The target was a DUF559 domain-containing protein from Sphingomonas.

Target sequence: MKLEGSIPGRDNAKRLRKQMTPPEIALWLALRANEEGLRFRRQHAAGLYVLDFYCAPARLAIEVDGEAHNHGKRPERDAAREAWLTAQNIQVLRYPTREMLVNLDDVIRQITSVALQRRTIIES

Starting antibody Fv, with heavy and light chains each numbered sequentially: VH: EVQLVQSGAEVKKPGSSVKVSCKASGGNFRYSSISWVRQAPGQGLEWMGGIAPLYGIANYAQKFQGRVTITADESTSTAYMELSSLRSEDTAVYYCARPVYTESKVYSHSWGQGTLVTVSS VL: NFMLTQPHSVSESPGKTVTISCTRSSGSIGLGYVYWYQQRPGSAPTTVIYRDSKRMSGVPDRFSGSIDSSSNSASLTISGLKTEDEADYYCQSKDRSTRAYVFGGGTKLTVL

Predicted structure:
């Protein structure tokens, strides 16, 4: 059911941006339920950009590329985004959706390992 | 709620092939990962392979490479496992299994009821 | 691929605690999550533990999973044993290099 009476486009864009595939939901639930005290947020605003998942204690972003991702279609914008995030000391780990279907456990372990290492460095 | 319903038991002659189906109801088949596991009488569980239906990507245990083909049909939400060049030691119960992710659950792992394949002359 | 070795059988009295081991032959047990399955006679397996230590929905909290890096093994521990816990138990882990899954040989639990 679409919303009516709100600012057109904005409400639809927010709803569409919050939709996740079942594998992305599975990743989110695993990141949220971690036993290491790593707090992840969905759709985190960082400057002019929105990060799929973000862990502030580790300054770590997780990006899930869809089956029809457009990274190759916008190389200049992608490079600017990467440069800005690097300047903010934000590391980005990227995973295609395929990895969520066939390797979800490995993805979770890698994210956790990287997040723990970065949190230790940042807190020191 | 997700259920996996497999095709019925089969009796096959050596040298023939068998194709077992696994129909999923509930959940999102397109984004599933479906595994096939067998169990010979009195023996343990043995992984055969699996498939991710969206990409058509199948992976096989080395032991079965060349004899097993795993496929999926999104339109019927059904996965298939075909084992060729059957031998008597292929007599087993064949299971399909699927992890299921929903907004209401962190993790769910469903098993089919099993399909007995008997290979005898 | 690596092997996962389980004891062939274990037994213990009702109300007691049993631990079923699952030892990985090569590479660290920590390289892949361990899953535990329960199979009653004549039935399909059910998943009881996922990702080393997490209980599936509906599994009693007397079931627990753990990892011991020093012995390169995983363990399923069942406390307060009940006669309905009598079943075969299998561990499973993934070989990251081949993406193949490996089952342990299985353990028959008898509750005396």
């Amino acid at each position: 059911m679409k919303l009516e009476g709100s600012i057109p486009g904005r409400d639809n864009a927010k709803r569409l941006r919050k939709q996740m595939t079942p594998p992305e939901i599975a990743l989110w639930l695993a990141l949220r339920a971690n036993e290491e005290g790593l707090r992840f947020r969905r759709q985190h605003a960082a400057g002019l950009y929105v990060l799929d998942f973000y862990c502030a204690p580790a300054r770590l972003a997780i990006e899930v590329d869809g089956e029809a991702h457009n990274h190759g279609k916008r190389p200049e914008r992608d490079a600017a985004r990467e440069a800005w995030l690097t300047a903010q000391n934000i590391q980005v780990l990227r995973y295609p959706t395929r990895e969520m279907l066939v390797n979800l456990d490995d993805v979770i372990r890698q994210i956790t390992s990287v997040a723990l290492q970065r949190r230790t460095i940042i807190e020191s | 709620e997700v259920q996996l319903v497999q095709s019925g038991a089969e009796v096959k002659k050596p040298g023939s092939s068998v194709k077992v189906s696994c129909k999923a109801s509930g959940g999102n088949f397109r984004y599933s990962s479906i595994s096939w596991v067998r169990q010979a009488p009195g023996q343990g569980l043995e992984w055969m392979g699996g498939i991710a239906p969206l990409y058509g990507i199948a992976n096989y245990a080395q032991k079965f490479q060349g004899r097993v083909t795993i496929t999926a049909d999104e339109s019927t939400s059904t996965a298939y496992m075909e084992l060729s060049s059957l031998r008597s030691e292929d007599t087993a119960v064949y299971y399909c299994a699927r992890p299921v992710y929903t907004e209401s659950k962190v993790y769910s792992h469903s098993w089919g009821q099993g399909t007995l394949v008997t290979v005898s002359s | 691929n690596f092997m996962l070795t389980q004891p062939h059988s274990v037994s213990e009295s009702p109300g007691k605690t049993v631990t079923i081991s699952c030892t990985r032959s090569s590479g660290s047990i920590g390289l892949g999550y361990v899953y535990w399955y329960q199979q009653r006679p004549g039935s399909a397996p059910t998943t009881v533990i996922y990702r080393d230590s997490k209980r599936m929905s509906g599994v009693p909290d007397r079931f627990s999973g753990s990892i011991d890096s020093s012995s390169n093994s995983a363990s399923l521990t069942i406390s307060g044993l009940k006669t309905e816990d009598e079943a075969d138990y299998y561990c499973q882990s993934k070989d990251r290099s081949t993406r193949a899954y490996v089952f342990g040989g299985g353990t028959k639990l008898t509750v005396l």

All structures and binding outcomes here were predicted by a computer model, and none was measured.

The first trial, light G30F, scored below the starting design. Gly30 in CDR-L1 had hydrogen bonded through its backbone to target Arg109, and with phenylalanine there the model could not place the binder reliably. The loop may have needed glycine's small size or backbone freedom.

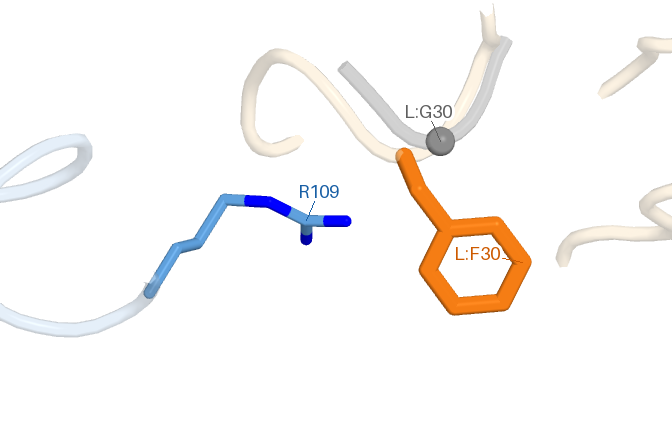
Light G30F overlaid on the parent pose near target Arg109, with the old residue in gray, the new in orange and the target's in blue. Only one of the repeated predictions is pictured each time, with dashes for its possible hydrogen bonds; some don't hold up in repeat predictions, and the text doesn't count them.

Heavy A52L + light Y33H was predicted to impair binding severely. Heavy Ala52 had rested against target Leu101, while light Tyr33 lay across target Asp105, Ile108 and Arg109. No dependable complex emerged. Leucine may have crowded the first site, or histidine may have covered the second poorly.

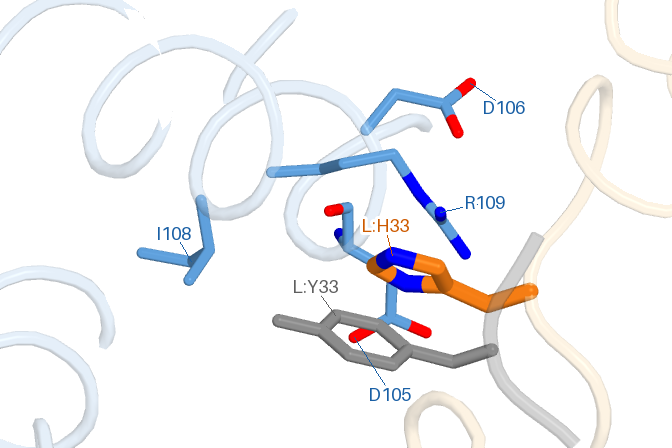
Light Y33H beside target Asp105, Asp106, Ile108 and Arg109.

With heavy Y55W + light R99E, predicted affinity increased, and this variant became the parent sequence. Light Arg99 in CDR-L3 had paired with target Glu99; the new glutamate instead formed a salt bridge with target Arg98 and leaned on Val102. In CDR-H2, heavy Tyr55 had contacted target Glu67, Arg98 and Leu101, of which tryptophan kept only Leu101. The binder also shifted: heavy Tyr31 traded target Pro23 for Ile25, Ala26 and Leu29, and heavy Tyr101 left target Ala26 and Leu104. This trial alone could not divide the credit.

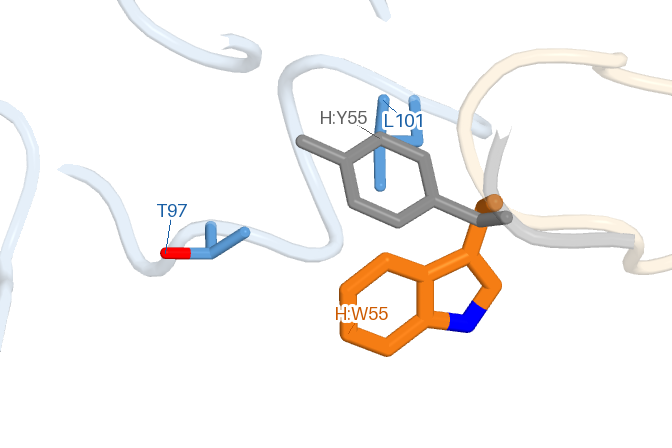
Heavy Y55W near target Thr97 and Leu101, with the old binder overlaid on the new pose.

The calculation strongly disfavored heavy R30F + light K94Q. Heavy Arg30 had only grazed target Pro22, but light Lys94 in CDR-L3 had hydrogen bonded to target Asn103 and the Val102 backbone and formed a salt bridge with Asp106. The variant had no reliable placement, and the richer contacts made the lysine the likelier loss.

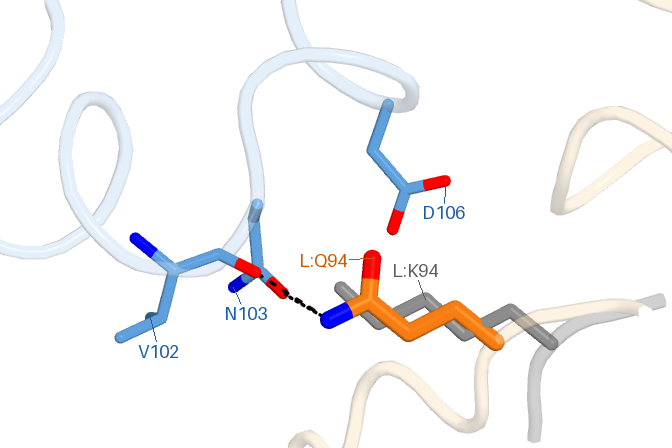
Light K94Q with target Val102, Asn103 and Asp106.

Light G30R + R51K scored far below the parent sequence. Light Arg51 in CDR-L2 had bridged target Glu35 and Asp105, and the model found no convincing arrangement for the variant. Lysine keeps the charge but lacks the broad guanidinium group suited to spanning two carboxylates. An arginine at light position 30 could also have repelled target Arg109 or disturbed the backbone bond to it.

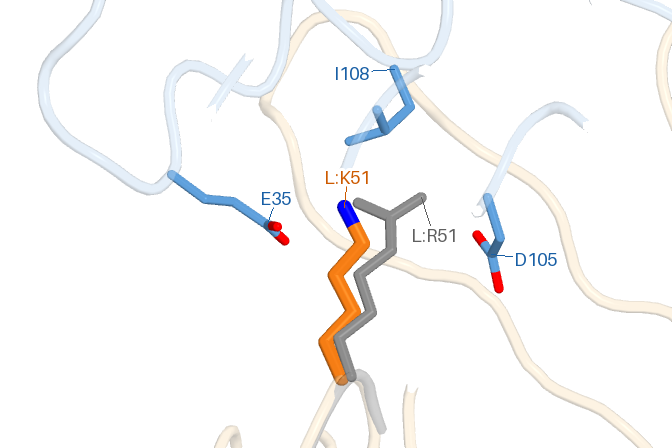
Light R51K overlaid on the parent pose, with target Glu35, Asp105 and Ile108.

Heavy A52D + light G32Q was a poorer predicted binder. Heavy residue 52 skimmed target Leu101 before and after, while light Gln32 added a faint contact with target Asp106 to the one with Arg109. Elsewhere, light Arg96 gained target Asn103, but heavy Tyr31 lost target Ala26, and heavy Tyr101 lost target Ala33 and its hydrogen bond to Glu35. A charge beside the hydrophobic leucine may have unsettled the heavy chain.

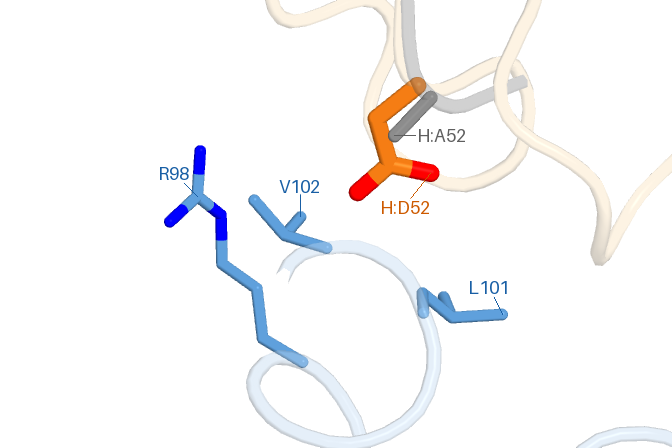
Heavy A52D near target Arg98, Leu101 and Val102, with the old binder overlaid on the new pose.

Predicted affinity decreased with the reversion light E99R. The arginine still lay against target Val102, but the salt bridge with target Arg98 gave way to two neighboring positive charges. Light Tyr50 also lost contact with target Glu35, and light Arg96 its bridge to target Glu99. This single mutation showed that glutamate was preferred here, probably because it complemented Arg98.

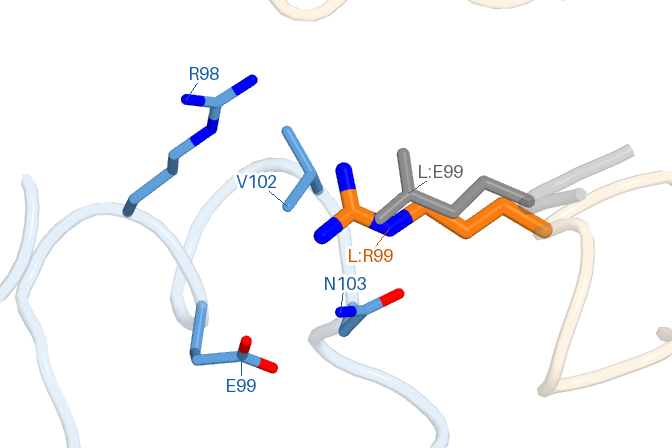
Light E99R among target Arg98, Glu99, Val102 and Asn103.

Heavy N28T left predicted binding about the same and was not kept. Asn28 in CDR-H1 had only brushed target Leu29, and threonine made no consistent contact, suggesting a peripheral position. Heavy Tyr101 exchanged target Glu35 for Leu29 with no evident net cost.

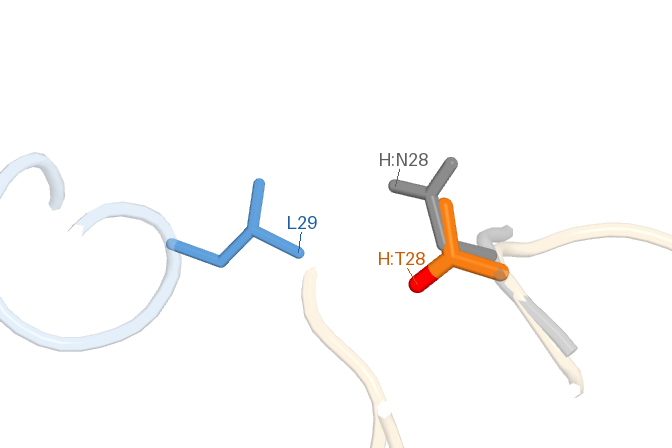
Heavy N28T near target Leu29.

Heavy W55E + light G32Q was disfavored by the calculation. Heavy Glu55 gave up packing against target Leu101 for a salt bridge with Arg98, while light Gln32 again made only faint contacts. The binder moved, and heavy Tyr31 slid from target Ile25, Ala26 and Leu29 back to Pro23. New salt bridges may not have repaid that lost packing, although G32Q, shared with an earlier unfavorable pair, could also have been responsible.

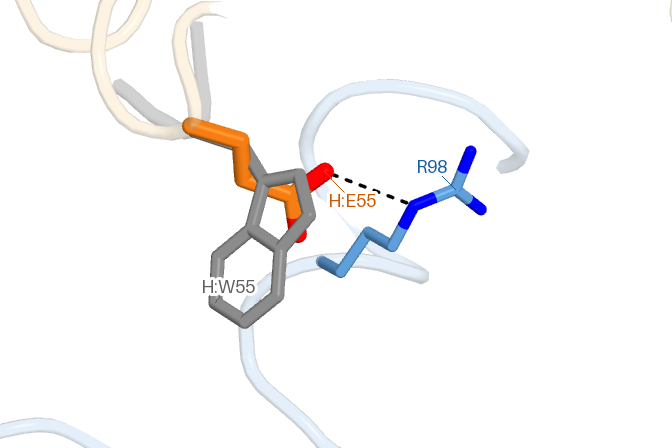
Heavy W55E beside target Arg98, with the old binder overlaid on the new pose.

Heavy Y31H + Y101N gave a much poorer predicted binder. Tyr31 in CDR-H1 had covered target Pro22, Ile25, Ala26 and Leu29, while Tyr101 in CDR-H3 lay on target Ala30 and Ala33 and hydrogen bonded to Glu35. The variant's position was uncertain, but smaller, more polar side chains would probably cover this nonpolar helix face less well.

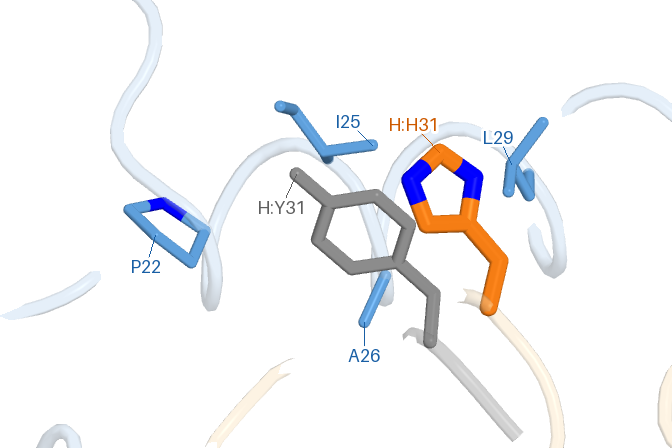
Heavy Y31H with target Pro22, Ile25, Ala26 and Leu29.

For light K54Y + R96H, predicted affinity decreased sharply. Light Lys54 had formed a salt bridge with target Glu36 and touched Glu35; light Arg96 had paired with target Glu99 and touched Asp106. No trustworthy complex resulted, plausibly because two positive charges facing acidic patches were removed together.

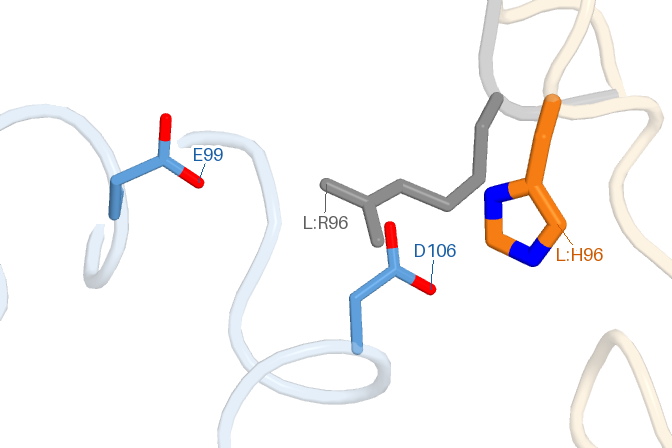
Light R96H with target Glu99 and Asp106.

Light K94Q alone scored far below the parent sequence. The model again failed to settle on a placement, so this mutation was damaging even without heavy R30F. Glutamine can donate hydrogen bonds but cannot replace the salt bridge to target Asp106, which suggests that lysine's charge and reach held this polar cluster together.

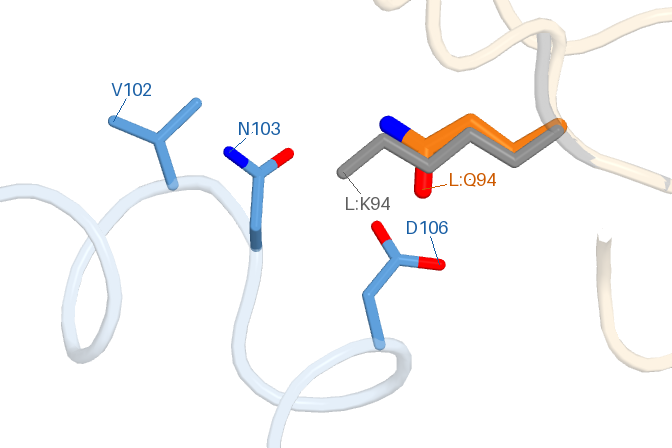
Light K94Q overlaid on the parent pose, with target Val102, Asn103 and Asp106.

Light L31D + G32S was predicted to improve binding and was carried forward. In CDR-L1, Leu31 had lightly touched target Asp106, and Gly32 target Arg109; each replacement lightly touched both. Light Arg96 lost its bridge to target Glu99. These contacts did not clearly explain the gain, though small polar residues may have suited this charged surface.

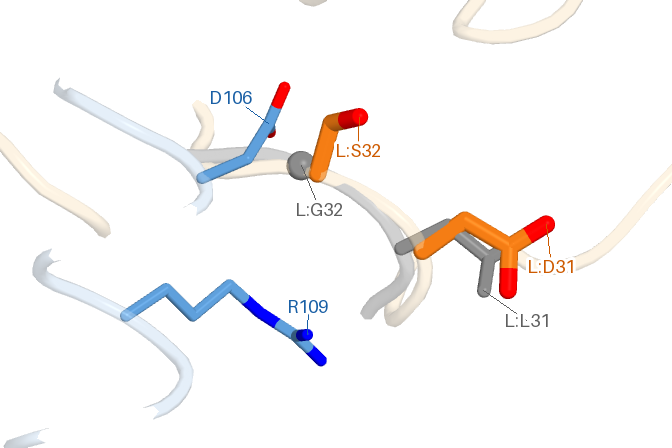
Light L31D + G32S beside target Asp106 and Arg109.

Heavy Y101K + light R51E was heavily disfavored by the calculation. The first mutation removed the ring lying on target Ala30, Ala33 and Glu35. The second put a negative charge where arginine had bridged target Glu35 and Asp105 and rested on Ile108. Either lost packing or repulsion could explain why no credible complex was found.

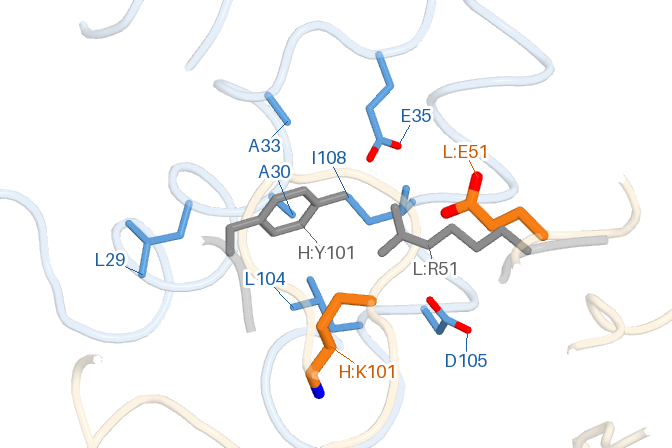
Heavy Y101K + light R51E overlaid on the parent pose, with target residues including Ala30, Ala33, Glu35 and Asp105.

Heavy W55G scored above the parent sequence and replaced it. Tryptophan had lain against target Thr97 and Leu101, whereas glycine scarcely reached Leu101. However, heavy Arg30 now packed against target Pro22, and heavy Ile57 against target Val102. Less bulk or more backbone freedom may have let the surrounding residues settle closer.

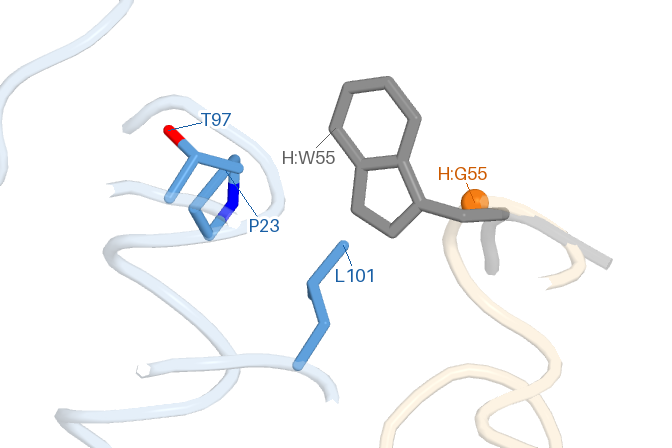
Heavy W55G with target Pro23, Thr97 and Leu101.

Heavy R30K + light S32G was predicted to impair binding. Heavy Lys30 lost the arginine's packing against target Pro22, and light Gly32 kept a faint contact with target Arg109 but none with Asp106. Light Arg96 regained its bridge to target Glu99 and moved clear of Arg109, apparently without compensating. Neither mutation's share was isolated.

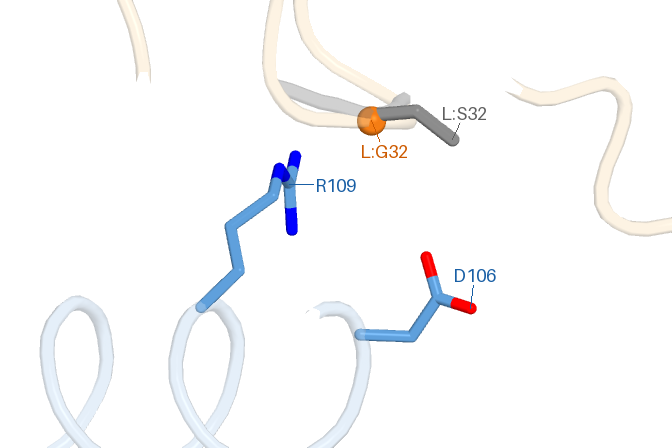
Light S32G near target Asp106 and Arg109.

The best design came from the heavy W55G trial and was a far better predicted binder than the start, with a confidently modelled interface. Relative to the start, it carried heavy Y55G and light L31D + G32S + R99E.

Final sequence: VH: EVQLVQSGAEVKKPGSSVKVSCKASGGNFRYSSISWVRQAPGQGLEWMGGIAPLGGIANYAQKFQGRVTITADESTSTAYMELSSLRSEDTAVYYCARPVYTESKVYSHSWGQGTLVTVSS VL: NFMLTQPHSVSESPGKTVTISCTRSSGSIGDSYVYWYQQRPGSAPTTVIYRDSKRMSGVPDRFSGSIDSSSNSASLTISGLKTEDEADYYCQSKDRSTEAYVFGGGTKLTVL

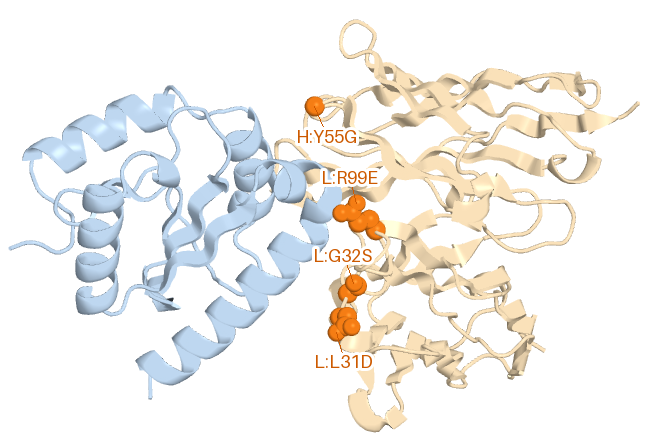
The whole final complex, with the target in pale blue, the binder in pale orange and side chains that differ from the start as orange spheres.

Against this target, the predictions favored a light chain that matched the local charges. Single mutations supported lysine at light 94, facing target Asn103 and Asp106, and glutamate at light 99, facing target Arg98. Paired mutations suggested keeping light Arg51 between target Glu35 and Asp105, light Lys54 by target Glu36, and light Arg96 by target Asp106. Around target Arg109, the preferred light loop had Gly30, small polar residues at 31 and 32, and Tyr33.

From the heavy chain, the predictions favored nonpolar coverage: tyrosines at 31 and 101 along the target's Pro22 to Ala33 helix, Arg30 against target Pro22, and Ala52, Leu54 and Ile57 around target Leu101, with glycine at heavy 55. They argued against bulk at light 30, neutralizing light 94 and a positive charge at light 99. Less certainly, they also disfavored glutamine at light 32 and large or acidic residues at heavy 52.